The target is large ribosomal subunit protein bL20 from Campylobacter curvus: MARVKTGVVRRRRHKKVLKLARGFFSARHKHFRKAKEQLERSLVYAYRDRRQKKRDFRRLWIVRINAACRLNDLSYSRFMNGLKKANIELDRKILADLAMNDAKAFAALAKQAKDALK

The starting binder is an antibody Fv: VH: QVQLVQSGAEVKKPGSSVKVSCKASGGTFSKFSISWVRQAPGQGLEYLGWILNSLGFTKYNEKFKGRVTITADKSTSTAYMELSSLRSEDTAVYYCARSEGLKNVIANAFAYWGQGTMVTVSS VL: DVVMTQSPLSLPVTLGQPASISCRSSQSLLDSNGITYLYWFQQRPGQSPRRLIYKVSTRSSGVPDRFSGSGSGTDFTLKISRVEAEDVGVYYCMQNSLDGATFGQGTKLEIK

Predicted complex (target, then binder):
């Protein structure tokens, strides 16, 4: 119990205090955050930044690719590194399309990435 | 010294099939894509489909879906386009074109073109 | 389907003068990743097409700097600052995507 009592307890206590603070003010904080998010969303609709759009869609592609990587026993980072080592430089939009629409092709690509990591 | 050399002209009857080859040199075949385009006499350009050579992943123009098949053979560095159930309106010059590489393959598509293959469909 | 419409379809130009070709898409070409996959091709008489411009304004290797592309959304332009005799031919705009490419009708450039 040594780790739980002192070092782990300190780290857990810090984490717990952050969670408790969120829980304690959760309803009131959610109302302010929700209002702020709605305002920000409205401003984005009116004055959308091309660079922000690009970053948002890259995040969506990564989520999709990561899910498919997990089905093939890889992390996103290892998949991308394996592809780089195999000299496969497909952009993330194409990888996301494969992940969603062609499981066989994605699995073949994941195998090539795994083989290159060995 | 990128080069795409296509097969020779063909004369076909309606209802038959044609298979046009596109042999690539000057690069690693598995590290680019090949797209197919046609041009009827006196007309503009029309996209048929493309292949990602290393994976055999293909996309086709919906107008031709079911009639066009695109394949790639890494051992000969050659892509193929087969068009079935030929009609007189399929008479055209058929072109292959490749990407610069796999990086931004959609953006860098159609960088190098073959010489074209005339396919004539007549009774 | 994205329809690409060029104007003019015939463009007679005096040697050494500028030329401008317009391309309009039926819908915005601004992709969700913030990139616009808009191309210009040149087809000289009896030759295969040659890519001049990709990503709206990026010149392909070996393309003279008298060719420039511009535009955004649905409206795009190819400009030739000083037309030369070897510029005779048909010019096509094109959009590309994973779902396929579509070409404009072509603009025939002639020396008058």
């Amino acid at each position: 119990m040594a780790r739980v009592k002192t070092g782990v307890v300190r780290r857990r206590r810090h984490k717990k205090v952050l969670k408790l603070a969120r829980g304690f003010f959760s309803a009131r904080h959610k109302h302010f955050r929700k209002a702020k998010e709605q305002l920000e969303r409205s401003l984005v609709y009116a004055y959308r930044d091309r660079r922000q759009k690009k970053r948002d869609f890259r995040r969506l592609w990564i989520v999709r690719i990561n899910a498919a990587c997990r089905l093939n026993d890889l992390s996103y980072s290892r998949f991308m590194n394996g592809l780089k080592k195999a000299n496969i430089e497909l952009d993330r939009k194409i990888l996301a399309d494969l992940a969603m629409n062609d499981a066989k092709a994605f699995a073949a690509l994941a195998k090539q990435a795994k083989d290159a990591l060995k | 010294q990128v080069q795409l050399v296509q097969s020779g002209a063909e004369v076909k009857k309606p209802g038959s099939s044609v298979k046009v080859s596109c042999k690539a040199s000057g690069g690693t075949f598995s590290k680019f894509s090949i797209s197919w385009v046609r041009q009827a006499p006196g007309q503009g350009l029309e996209y048929l489909g493309w292949i990602l050579n290393s994976l055999g992943f293909t996309k086709y123009n919906e107008k031709f879906k079911g009639r066009v098949t695109i394949t790639a053979d890494k051992s000969t560095s050659t892509a193929y386009m087969e068009l079935s159930s030929l009609r007189s309106e399929d008479t055209a010059v058929y072109y292959c074109a490749r990407s610069e590489g796999l990086k931004n393959v959609i953006a860098n598509a159609f960088a190098y073109w073959g010489q074209g293959t005339m396919v004539t469909v007549s009774s | 389907d994205v329809v690409m419409t060029q104007s003019p379809l015939s463009l007679p130009v005096t040697l050494g003068q500028p030329a401008s070709i317009s391309c309009r898409s039926s819908q915005s070409l601004l992709d969700s990743n913030g990139i616009t996959y808009l191309y210009w091709f040149q087809q000289r008489p009896g030759q295969s097409p040659r890519r001049l411009i990709y990503k709206v304004s990026t010149r392909s290797s070996g393309v003279p700097d008298r060719f420039s592309g511009s535009g955004s959304g649905t409206d795009f332009t190819l400009k030739i600052s000083r037309v030369e005799a070897e510029d005779v031919g048909v010019y096509y705009c094109m959009q590309n995507s994973l779902d396929g490419a579509t070409f404009g009708q072509g603009t025939k450039l002639e020396i008058k």

The site is largely helical. Target Ile94, Leu98 and Leu109 lie in helices alongside charged Lys93 and Asp97, a loop runs from Asn87 to Asp91, and another helical stretch supplies Arg50, Phe57 and Trp61. Numbering is sequential along each chain, not by an antibody scheme. All structures and outcomes here are computed, so real binding may differ.

Each mutant is made from the best design so far, called the reference, and compared with it. The first reference is the starting Fv, which cannot be placed reliably on the target.

What happens with heavy-chain K31S/light-chain L30Q, in CDR-H1 and CDR-L1? Neither original residue has dependable contacts. The mutant is probably a poorer predicted binder and is set aside. It trades a positive charge and a hydrophobic side chain for neutral polar groups, but its placement is too uncertain to show whether either loss matters.

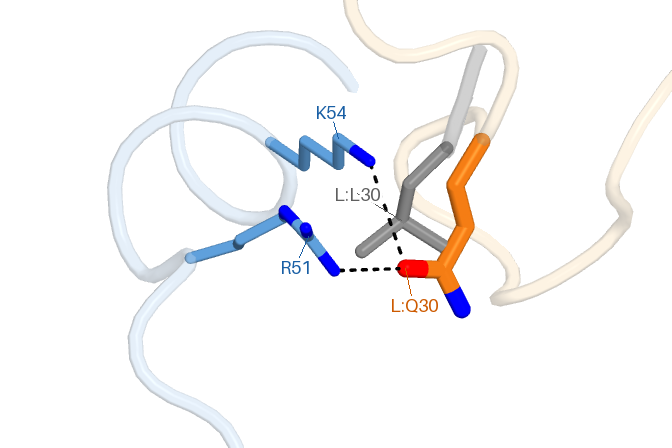
Light-chain L30Q with target Arg51 and Lys54, the old binder overlaid on the new pose; the old side chain is gray, the new one orange and target residues blue. These views use one predicted model apiece and draw its polar contacts as dashes; the text goes by what most predictions agree on, which may be fewer bonds.

How does heavy-chain L102T/light-chain N33D fare? The partners of the CDR-H3 leucine and CDR-L1 asparagine are unknown. Computed binding is about the same, so the reference stays. A smaller, more polar side chain and an added negative charge together leave the binding position unresolved.

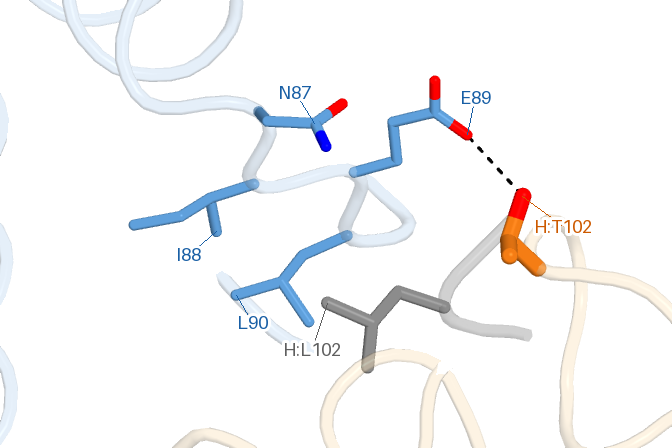
Heavy-chain L102T with target Asn87, Ile88, Glu89 and Leu90.

What does light-chain L98I do in CDR-L3, where the leucine has no assignable contacts? The mutant ranks lower and is dropped. Isoleucine is equally large but branches nearer the backbone; without a reliable complex, the cost is unexplained.

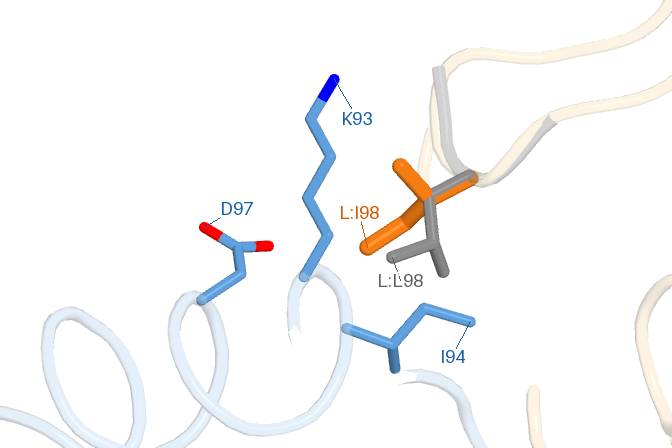
Light-chain L98I with target Lys93, Ile94 and Asp97, the old binder overlaid on the new pose.

What follows from light-chain S32M, at a CDR-L1 serine whose contacts are also uncertain? The ranking hardly moves, and serine stays. Replacing a small hydroxyl side chain with a long hydrophobic one does not settle the antibody on the target.

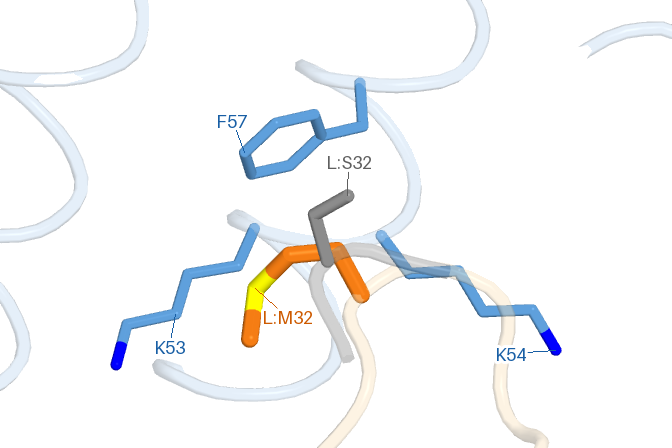
Light-chain S32M with target Lys53, Lys54 and Phe57, the old binder overlaid on the new pose.

How does heavy-chain L102T/I106L compare? Neither CDR-H3 residue has an established partner. The pair is disfavored by the calculation and is not kept. Placement remains uncertain, and the effects of the two changes cannot be separated.

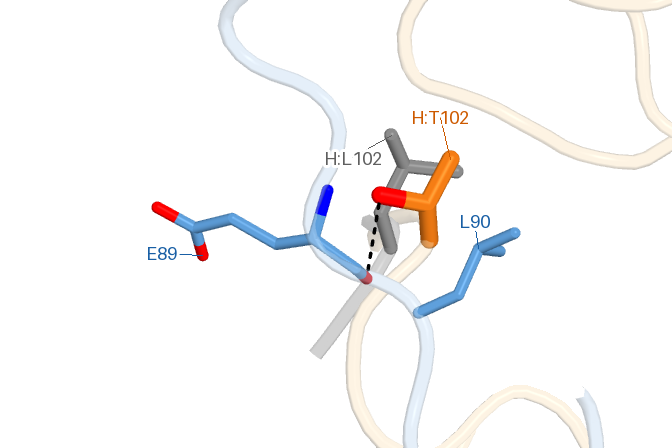
Heavy-chain L102T with target Glu89 and Leu90, the old binder overlaid on the new pose.

What about heavy-chain N104H, which replaces a CDR-H3 amide of unknown contacts with an imidazole ring? Computed binding goes down, so asparagine stays. There is no trustworthy interface from which to read a cause.

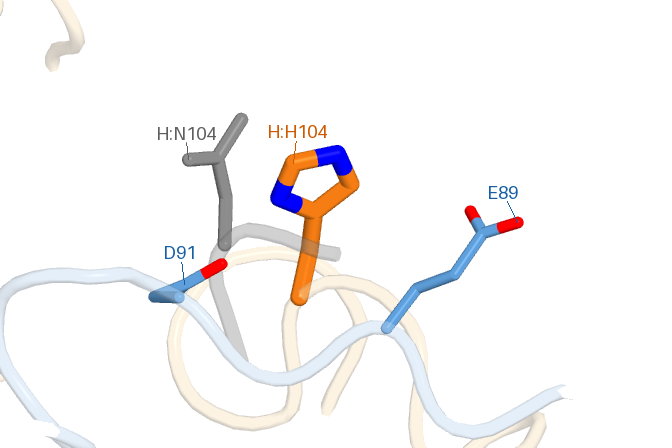
Heavy-chain N104H with target Glu89 and Asp91.

What comes of heavy-chain F57Y/light-chain N33D? Neither the CDR-H2 phenylalanine nor the CDR-L1 asparagine has defined contacts. This mutant is a far better predicted binder and becomes the reference.

The antibody now has a defined position. Heavy-chain Tyr57 hydrogen-bonds to target Asp97 and rests against Asp97, Leu98, Asn101 and Asp102. Light-chain Asp33 forms a salt bridge with target Lys93 and lies against Trp61. The added hydroxyl and carboxylate plausibly give two charged target residues complementary partners. Neither change can take sole credit: N33D brings no gain in its earlier pairing, but L102T could mask a benefit there.

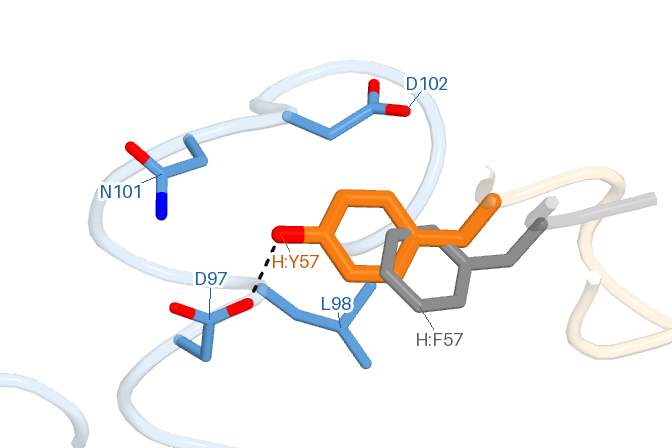
Heavy-chain F57Y with target Asp97, Leu98, Asn101 and Asp102.

What is the effect of heavy-chain K103Y, at a CDR-H3 lysine that only grazes target Glu89? The mutant is expected to be a weaker binder and is dropped. Tyrosine merely brushes target Glu89 and Asp91. Other heavy-chain residues gain contacts with this loop, including a salt bridge from Lys31 to target Glu89, while heavy-chain Tyr57 loses target Asn101. Removing a positive charge near two acidic residues may outweigh those gains.

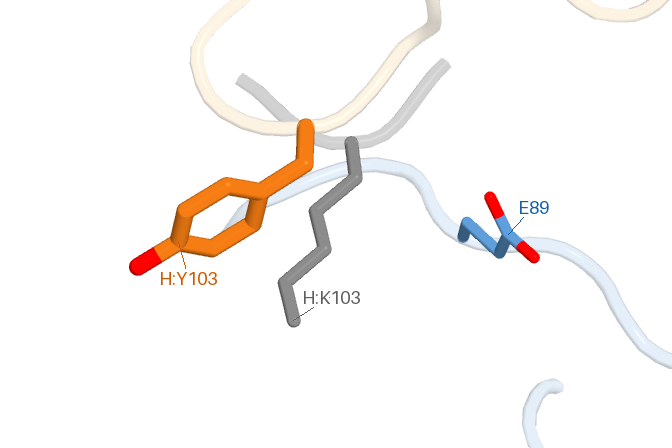
Heavy-chain K103Y with target Glu89.

How does heavy-chain K31N fare, given that this CDR-H1 lysine hydrogen-bonds to the backbone of target Asn87? It ranks about level, and the reference is unchanged. Asparagine only just reaches Asn87, and heavy-chain Tyr57 again loses target Asn101. Neither lost interaction seems to contribute much.

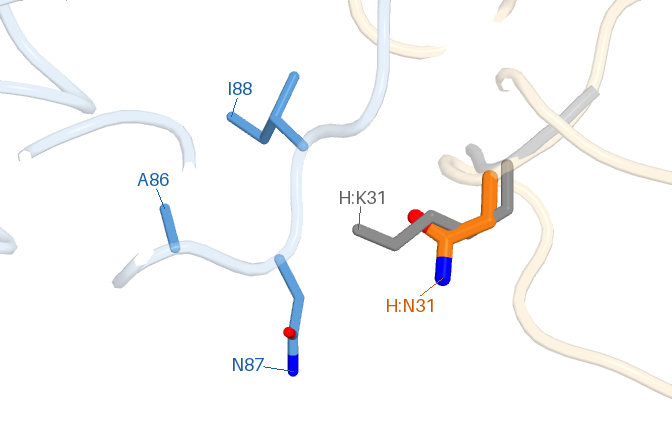
Heavy-chain K31N with target Ala86, Asn87 and Ile88.

What happens with heavy-chain L102T/K103Y? In the reference, the leucine lies against target Leu90 and the lysine skims Glu89. Computed binding goes down sharply, and neither change is kept.

Heavy-chain Thr102 hydrogen-bonds to target Glu89, Tyr103 meets target Asp91, and the antibody shifts. Some new contacts form, but heavy-chain Leu55 leaves target Leu98 and heavy-chain Val105 leaves target Ile94. Since K103Y alone costs less, L102T appears to add to the damage, perhaps because a polar contact is a poor substitute for leucine meeting leucine.

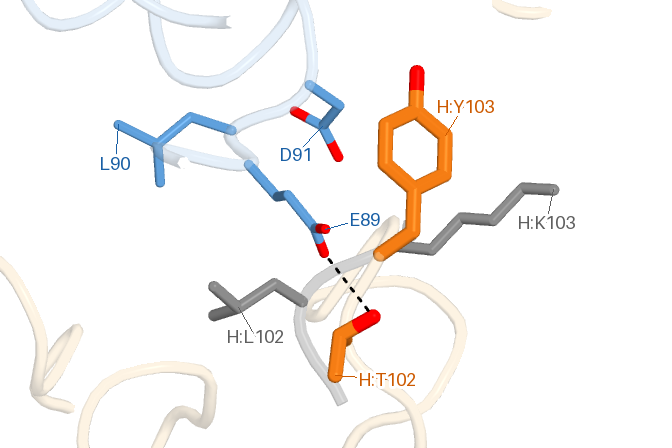
Heavy-chain L102T/K103Y with target Glu89, Leu90 and Asp91, the old binder overlaid on the new pose.

What does heavy-chain I106L do on its own, where the isoleucine touches target Ile94? It is favored by the calculation and is carried forward. Leucine touches the same residue, so the contacts alone do not explain the gain; branching farther from the backbone may fit Ile94 more comfortably. The earlier loss with this change involves both L102T and a different reference.

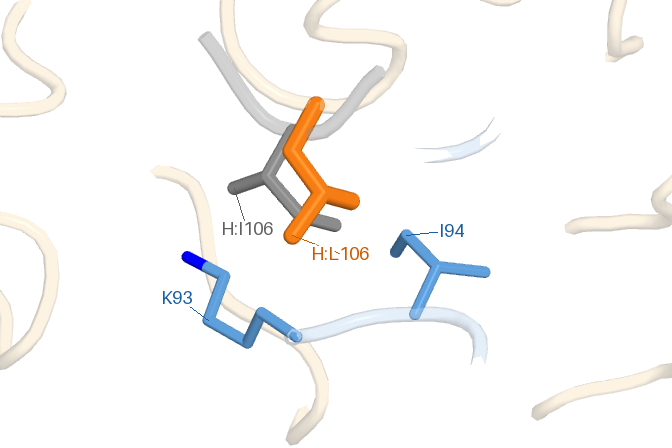
Heavy-chain I106L with target Lys93 and Ile94.

How does heavy-chain S54L compare, at a CDR-H2 serine with no lasting target contact? Computed binding goes up, making this mutant the reference. Leucine reaches target Ile88, probably burying hydrophobic surface that the short, polar serine leaves uncovered.

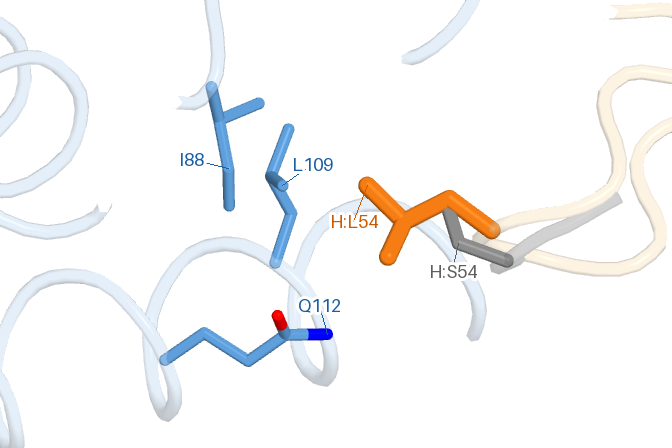
Heavy-chain S54L with target Ile88, Leu109 and Gln112.

What follows from heavy-chain L106V, which shortens the side chain resting on target Ile94? The mutant ranks lower, so leucine stays. Valine makes no consistent contact, heavy-chain Val105 also loses Ile94, and light-chain Asp33 loses both target Trp61 and its salt bridge to Lys93. Heavy-chain Trp50 and light-chain Leu98 meet Ile94 instead, apparently without compensating. The three residues tried at position 106 suggest that both reach and shape matter.

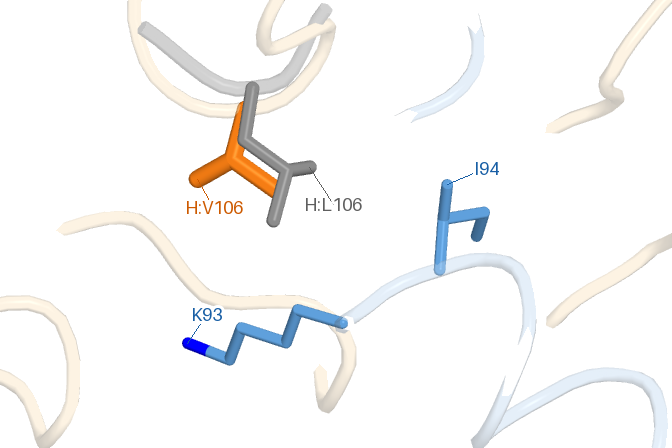
Heavy-chain L106V with target Lys93 and Ile94.

What about heavy-chain S30N, at a CDR-H1 serine that does not consistently touch the target? Computed binding is essentially unchanged, and the reference stands. Asparagine finds no steady partner either, which probably explains the indifference.

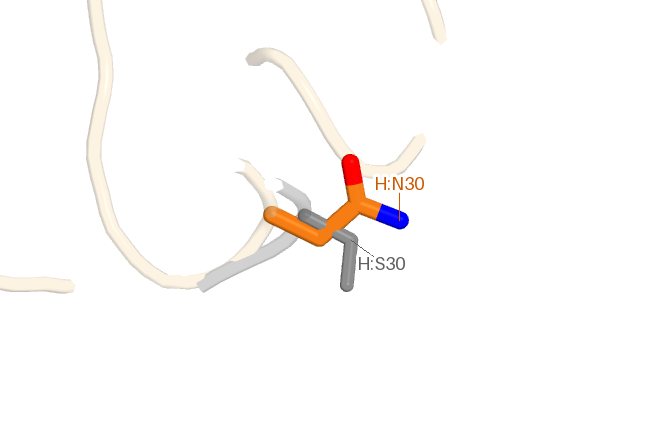
Heavy-chain S30N, with no target residue near enough to draw.

What comes of heavy-chain V105L/light-chain L98I? The CDR-H3 valine touches target Ile94, and the CDR-L3 leucine lies against target Lys93 and Asp97. The mutant ranks about the same and is not adopted. Heavy-chain Leu105 keeps Ile94 and adds a backbone hydrogen bond to target Asp91, while heavy-chain Leu102 gains target Ile88. Light-chain Ile98 retains only Asp97. The effects could be small, or could cancel.

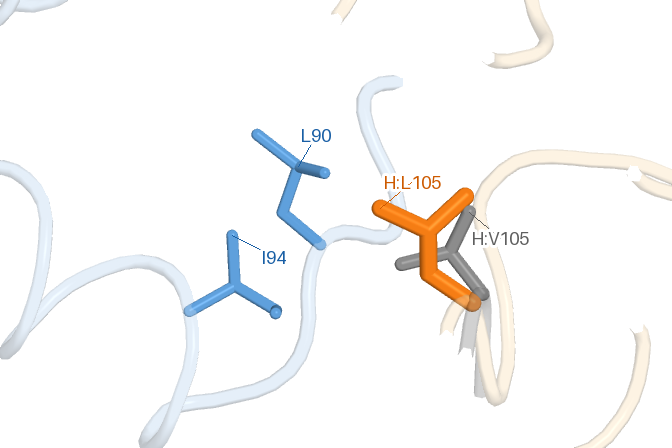
Heavy-chain V105L with target Leu90 and Ile94.

How does light-chain L98I fare alone in this reference, where the leucine touches target Lys93 and Asp97? It is a comparable predicted binder, and leucine stays. Isoleucine again keeps only Asp97, and light-chain Asp33 loses target Trp61. This suggests that heavy-chain V105L is also roughly neutral. Because L98I ranks lower in the starting Fv, its effect seems to depend on the surrounding sequence.

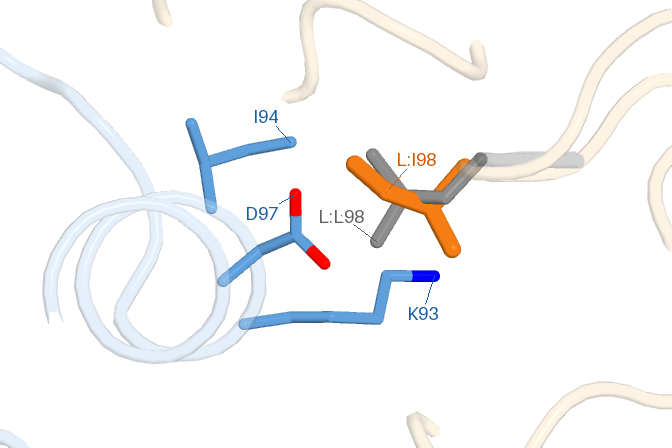
Light-chain L98I with target Lys93, Ile94 and Asp97.

The best design overall carries heavy-chain S54L/F57Y/I106L and light-chain N33D. It is a far better predicted binder than the start, with a confidently modelled interface.

Its sequence is: VH: QVQLVQSGAEVKKPGSSVKVSCKASGGTFSKFSISWVRQAPGQGLEYLGWILNLLGYTKYNEKFKGRVTITADKSTSTAYMELSSLRSEDTAVYYCARSEGLKNVLANAFAYWGQGTMVTVSS VL: DVVMTQSPLSLPVTLGQPASISCRSSQSLLDSDGITYLYWFQQRPGQSPRRLIYKVSTRSSGVPDRFSGSGSGTDFTLKISRVEAEDVGVYYCMQNSLDGATFGQGTKLEIK

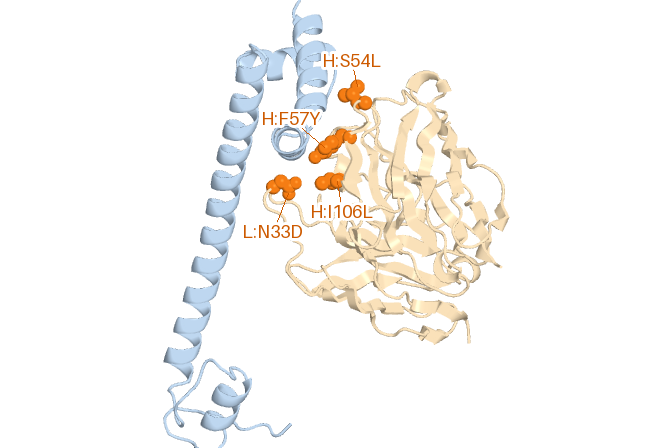
The whole final complex, with the target pale blue, the binder pale orange and side chains that differ from the start as orange spheres.

Against this target, the predictions favor a hydrophobic patch supported by matched polar groups. Heavy-chain aliphatic residues supply the patch: Leu54 meets target Ile88, Leu52 and Leu102 meet target Leu90, Leu55 meets target Leu98 and Leu109, and Val105 and Leu106 meet target Ile94. Single changes support leucine over serine at heavy-chain position 54, and over isoleucine or valine at 106.

For the polar part, the favored design offers target Asp97 a hydroxyl and a positive charge, from heavy-chain Tyr57 and Lys59. It offers target Lys93 carboxylates and a hydroxyl, from light-chain Asp31, Asp33 and Tyr37. The benefit of Tyr57 and Asp33 is seen only as a pair, and the roles of the other three rest on modelled contacts alone.

Heavy-chain positions 30 and 31 tolerate asparagine, and 105 appears to tolerate leucine. The calculation disfavors shortening heavy-chain Leu106 to valine and replacing heavy-chain Lys103 with tyrosine beside the target's acidic loop, especially when neighboring Leu102 also becomes threonine.